A binder for this site on a DUF1307 domain-containing protein from Breznakia must cover aliphatic and aromatic side chains while coping with the lysines, arginines and acidic residues around them. Burying nonpolar surface is generally favorable, but burying an unpaired polar group is costly. All structures and binding effects here are inferred by computation, not observed.

Target sequence: MIKKTDNIKKYTFYLLILIFLVSCDSASGEQICTMNTADKEIKEKVYYKDEEIIKREVITKYLNRNDEDIHGLKKDLEANYEQALKDIPYITVNITIENDVVIVSEIIEYNEKSINIISPSVSFLKREEYINKLQKRGYNCD

Starting nanobody: QVQLVESGGGLVQVGGSLRLSCVVSGSNFRYDTIGWYRQAPGKRREMVADITFASITDYAGSVKGRFTISRDNAKKTSYLQMNNVKPEDTGVYYCRLTSLDDYWGQGTQVTVSS

This is the structural model for those sequences.
Amino acid sequence: MIKKTDNIKKYTFYLLILIFLVSCDSASGEQICTMNTADKEIKEKVYYKDEEIIKREVITKYLNRNDEDIHGLKKDLEANYEQALKDIPYITVNITIENDVVIVSEIIEYNEKSINIISPSVSFLKREEYINKLQKRGYNCD
Amino acid sequence: QVQLVESGGGLVQVGGSLRLSCVVSGSNFRYDTIGWYRQAPGKRREMVADITFASITDYAGSVKGRFTISRDNAKKTSYLQMNNVKPEDTGVYYCRLTSLDDYWGQGTQVTVSS
Repeated sequence: MIKKTDNIKKYTFYLLILIFLVSCDSASGEQICTMNTADKEIKEKVYYKDEEIIKREVITKYLNRNDEDIHGLKKDLEANYEQALKDIPYITVNITIENDVVIVSEIIEYNEKSINIISPSVSFLKREEYINKLQKRGYNCD
Repeated sequence: QVQLVESGGGLVQVGGSLRLSCVVSGSNFRYDTIGWYRQAPGKRREMVADITFASITDYAGSVKGRFTISRDNAKKTSYLQMNNVKPEDTGVYYCRLTSLDDYWGQGTQVTVSS
């Protein structure tokens, strides 16, 4: 039982712990990594919980294309993804054209059902390790 | 455990052709992105080509139009077809799983001679 004369010191201690825990809390969150090439912009948003990746959203913009190439590109991408995803329910793809740019949005979900199918090792899904690998591949991450 | 084994390297004349193979074991392969990289003496390892699980390809500008990457999911194999080779294509060629993990093969030497 806390005595009244010590309550302020203990309250301050508990408040500092709470503030420290809140300010250092990375239990759930997201991190954005971007890579640019001559003809693409790739933005990857990595969702994590307890330092493990649970979802990735990958947005690829196909840049520097003429109007005729844009619609052919979208059709070719649609055909490729349709074929590849016939038996992969853990990946969702949406392909649009905005301002004459083909945009591919991929959503990859990581859970107990998908992890052994999509990745050979769960340890590969640690946020820090994955972000470091993206940076080594030329991504800039926040 | 994941292993990658390259083969098909060797001596090839300028303007000639060569096909490299990368056999992958210990992974599902079907869901992986496979990349080919090369390293010339005294230079950094550079990307040559990659191919996603959806068979979407990307190439370095220096090889576009001359090299073709492909994959055979049943054989867990990626191929790099090298046509119209040039002296600057000389180097050690590596395959890589460019998924969430950093798996590399041991490399295969390609030497382009005049």

Numbering runs sequentially along each chain, with no antibody scheme. Mutations are always in the nanobody, and each variant is compared with the parent, the best design so far.

Q: What do F53W, L100W and D102Y do together?

A: The variant scores below the parent. In CDR2, F53 rests on target Y81, A84, L85 and I91; in CDR3, L100 meets target Y110 and L125, and D102 grazes target K133. Three larger side chains may crowd the site, but no reliable binding mode emerges to show which matters.

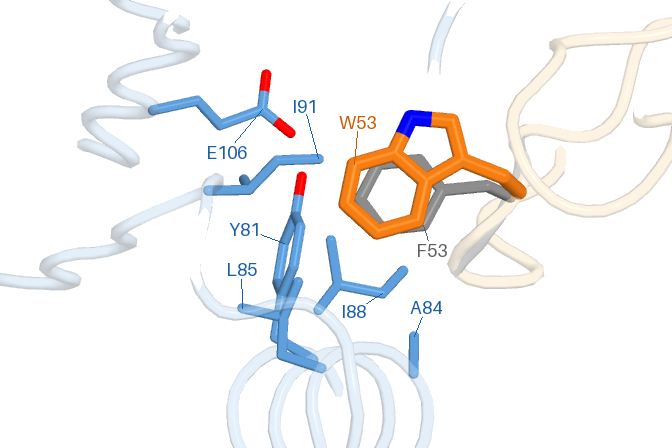
F53W on the parent's pose near target Y81, L85 and I91, with the old side chain gray, the new orange and target residues blue. Dashes in these pictures mark polar contacts in a single prediction; the text follows the consensus of the predictions, so the two can differ.

Q: How does N28F with R30Y and D102Q fare?

A: It is predicted to be deleterious. N28 in CDR1 hydrogen-bonds to the backbone of target I117, which a phenylalanine side chain cannot do, while R30 and D102 make only glancing contacts. Losing that bond is a plausible cause, though the variant's placement is uncertain.

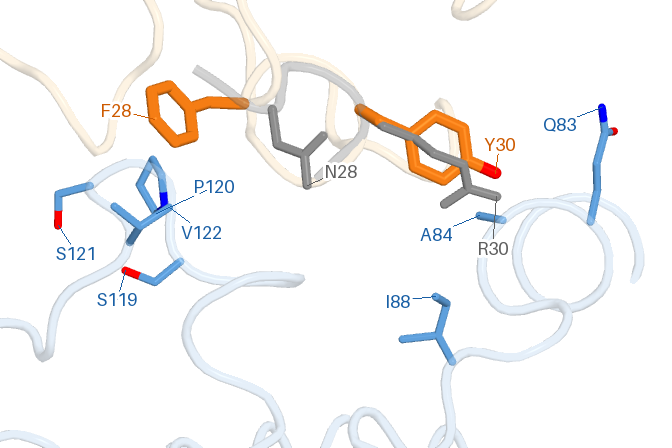
N28F and R30Y near target A84, I88 and P120.

Q: What follows from Y31F and F53V?

A: A large predicted loss. Y31 lies against target I88, I117 and I118, and F53 against the patch around target Y81. Removing one's hydroxyl and the other's ring may weaken both anchors, and the model cannot settle on a complex.

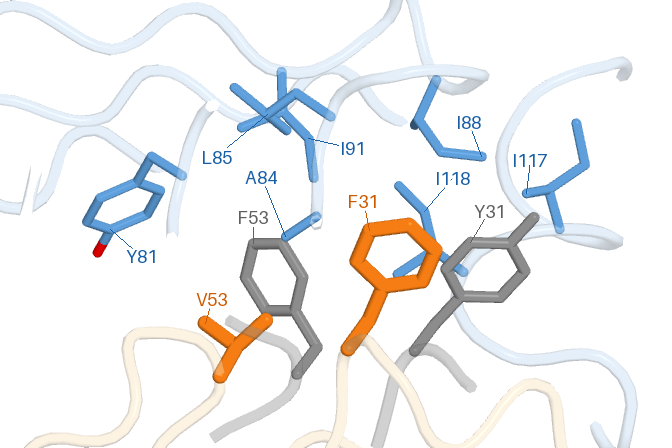
Y31F and F53V among target Y81, L85, I88 and I117.

Q: What about A54P with T98D?

A: The pair is predicted to be damaging. A54 sits on target Y81, and T98 skims target R137. Proline may strain CDR2, but without a dependable pose the mutations' effects remain unresolved.

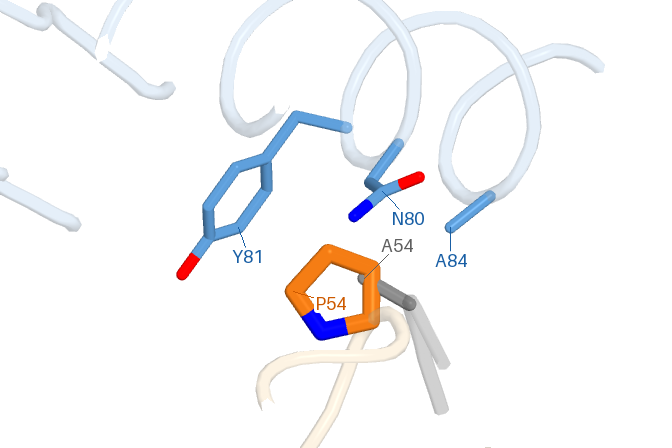
A54P beside target N80, Y81 and A84.

Q: Where do F53L and L100F leave the design?

A: It scores far below the parent. Both positions already occupy nonpolar patches, and both stay hydrophobic, so shape probably matters as well. The new contacts cannot be modelled with confidence.

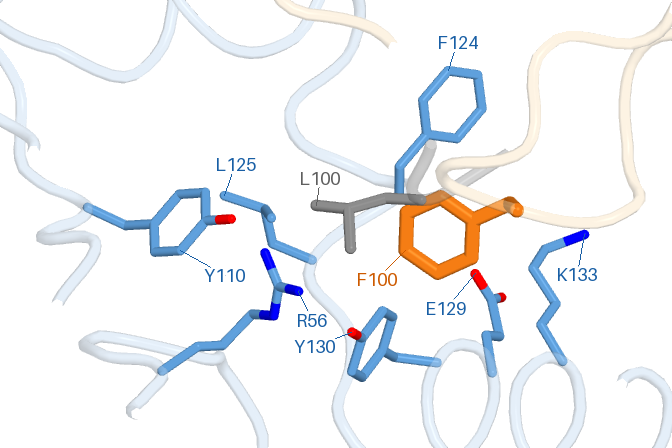
L100F on the parent's pose near target Y110, L125 and Y130.

Q: How do A54T and Y103F compare with the parent?

A: They bring a predicted loss, with no trustworthy pose. Threonine adds a branch where A54 meets target Y81, possibly crowding it. Y103 has no steady target contact here, so the cost of removing its hydroxyl is unclear.

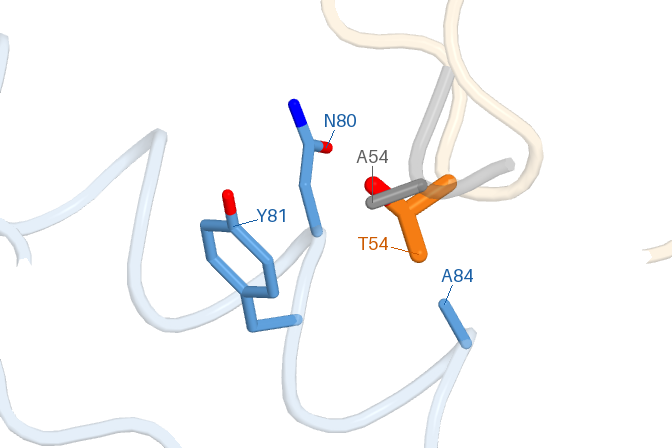
A54T on the parent's pose beside target N80 and Y81.

Q: What happens with S27Y and F53W?

A: The pair brings a large predicted gain and becomes the parent. Y27 presses on target P120, which serine only brushed. W53 keeps phenylalanine's partners and reaches target E106, suggesting room for a larger ring. The nanobody shifts, settling T98 against target R137 and breaking D58's salt bridge with target K40. The first variant also carried W53, so its companion mutations probably explain that loss.

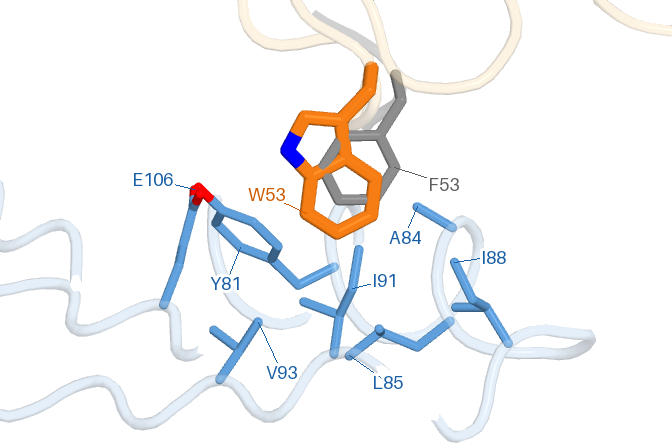
F53W among target Y81, L85, I91 and E106.

Q: What is the effect of Y27S, R30I and I34V?

A: This set is predicted to be beneficial and is carried forward. R30 gives up a salt bridge to target D87 and a hydrogen bond to target A84's backbone, while I30 leans on target I88. W53 adds target V93, and D58 regains target K40, although R96 now sits near the like-charged target R137. Position 34 has no steady contact before or after. With S27 restored and barely meeting target P120, the tyrosine appears dispensable.

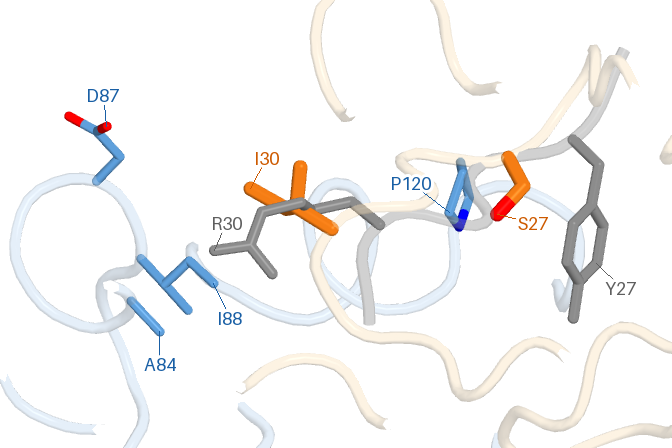
R30I and Y27S near target D87, I88 and P120.

Q: What comes of W53K and D101K?

A: They are predicted to be strongly deleterious, leaving no convincing complex. W53 fills a largely nonpolar pocket and hydrogen-bonds to target E106, while D101 forms a salt bridge with target K133. The lysines would presumably bury a charge at the first site and introduce repulsion at the second.

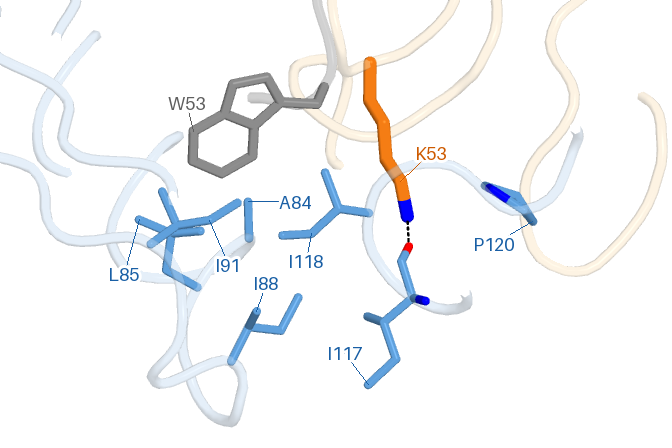
W53K near target L85, I88 and I91.

Q: How does S27N with Y103I perform?

A: It scores below the parent. N27, like serine, hardly reaches target P120, but I103 loses the hydrogen bond that Y103 now makes to target S121. The pose moves, and S99 loses its backbone hydrogen bond to target R137. The tyrosine may help position CDR3.

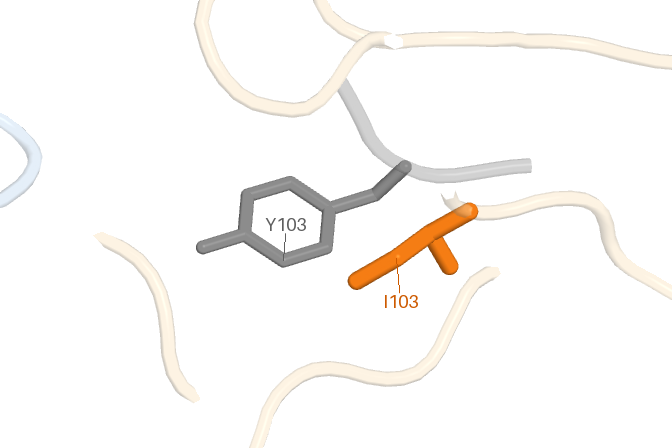
Y103I with the parent laid onto the new pose, and no target residue close enough to draw.

Q: What do I30V and A54I bring?

A: The result is a large predicted loss. V30 falls away from target I88, and I54 loses alanine's snug fit on target Y81 and backbone hydrogen bond to target N80. As the nanobody shifts, S55 also releases target N80, and W53 leaves target A84 and V93. Together with the proline and threonine variants, this suggests little room at position 54.

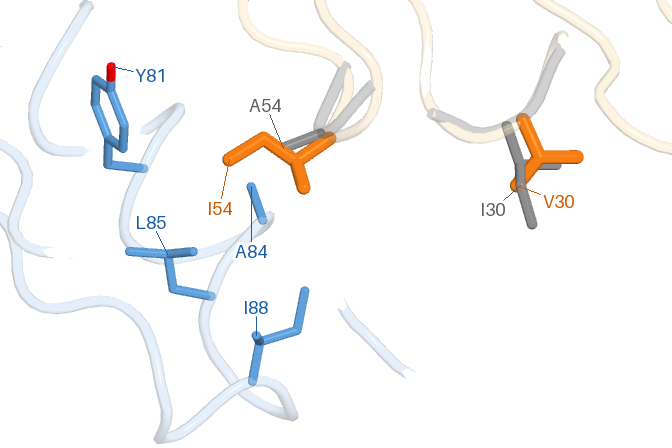
A54I and I30V near target Y81 and I88, with the parent laid onto the new pose.

Q: And T98V with Y103L?

A: This variant scores far below the parent. V98 sits more firmly on target R137 than threonine does, but L103 cannot bond to target S121. The pose shifts and S99's bond to target R137 disappears, as with Y103I, pointing tentatively to the missing tyrosine.

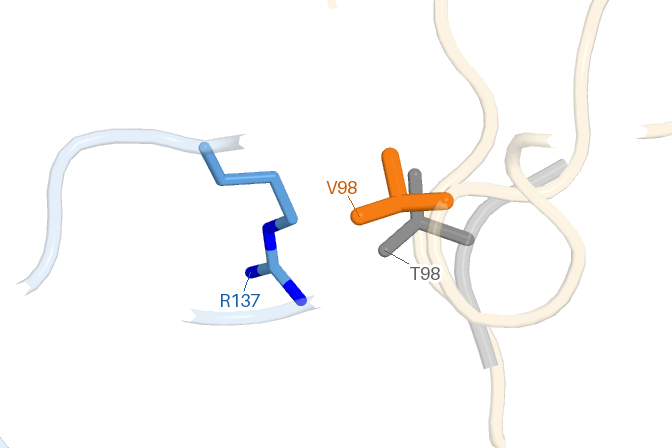
T98V beside target R137.

Q: What results from Y31I and I56L?

A: They are predicted to be damaging. I31 picks up target I108 but loses target I88, I117 and tyrosine's hydrogen bond to the target P89 backbone. L56 trades target N80 and Y81 for Y62 and L73. New polar contacts elsewhere apparently fail to compensate, especially as W53 loses target I88, V93 and E106.

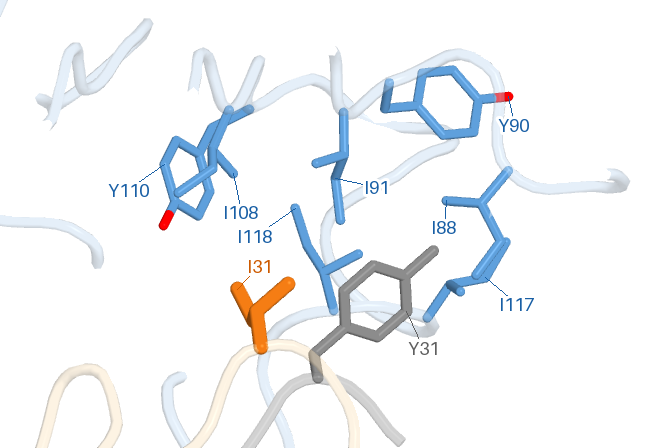
Y31I among target I88, I91, I108 and I118.

Q: How do I30A and T98I fare?

A: They are predicted to be advantageous, giving a new parent. A30 still rests on target I88, so a long side chain seems unnecessary there, and I98 only skims target R137, as threonine did. These nearly unchanged contacts do not explain the gain.

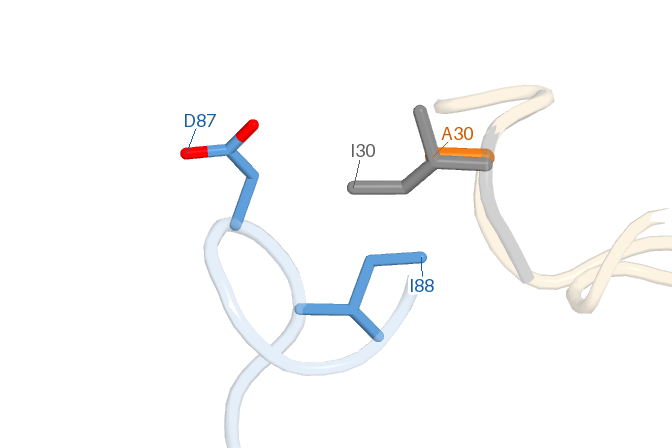
I30A near target D87 and I88.

Q: What do G26E, D58L and L100I do?

A: The predicted loss is large. E26 loses glycine's faint contact with target P120 and S121. L58 avoids repulsion from target D39 but sacrifices the salt bridge to target K40. I100 exchanges target Y110 and L125 for F124 and a backbone hydrogen bond to target R137. The pose shifts, pulling Y31 off target P89 and W53 off target I88, so the damage may extend beyond the mutated sites.

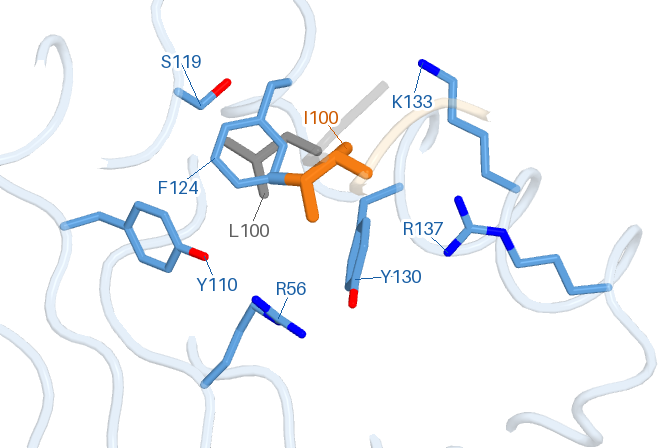
L100I near target Y110, F124 and Y130.

The best design is the I30A and T98I variant. It differs from the start by R30A, I34V, F53W and T98I, scores far above it, and has a confidently modelled interface.

Final nanobody: QVQLVESGGGLVQVGGSLRLSCVVSGSNFAYDTVGWYRQAPGKRREMVADITWASITDYAGSVKGRFTISRDNAKKTSYLQMNNVKPEDTGVYYCRLISLDDYWGQGTQVTVSS

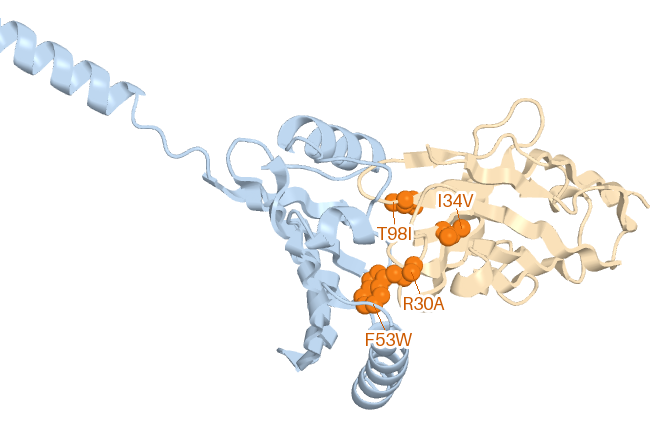
The final complex, with the target pale blue, the nanobody pale orange and side chains that differ from the start as orange spheres.

Since every variant combines mutations, single-position preferences are inferences. The predictions favor two aromatic anchors: W53, spanning the pocket from target Y81 to V93 and bonding to target E106, and Y31, covering target I88, I117 and I118 while bonding to the target P89 backbone. Around them, they favor a small A54 and an I56 against target Y81, alanine at 30 on target I88, and L100 on target Y110, L125 and Y130.

The polar positions complement the target: N28 bonds to the target I117 backbone, and acidic D58, D101 and D102 pair with target K40, K133 and R137, respectively. Y103 also seems worth keeping. The predictions disfavor variants with a smaller or charged residue at 53, more bulk at 54, a reshaped side chain at 100, or those acidic groups removed.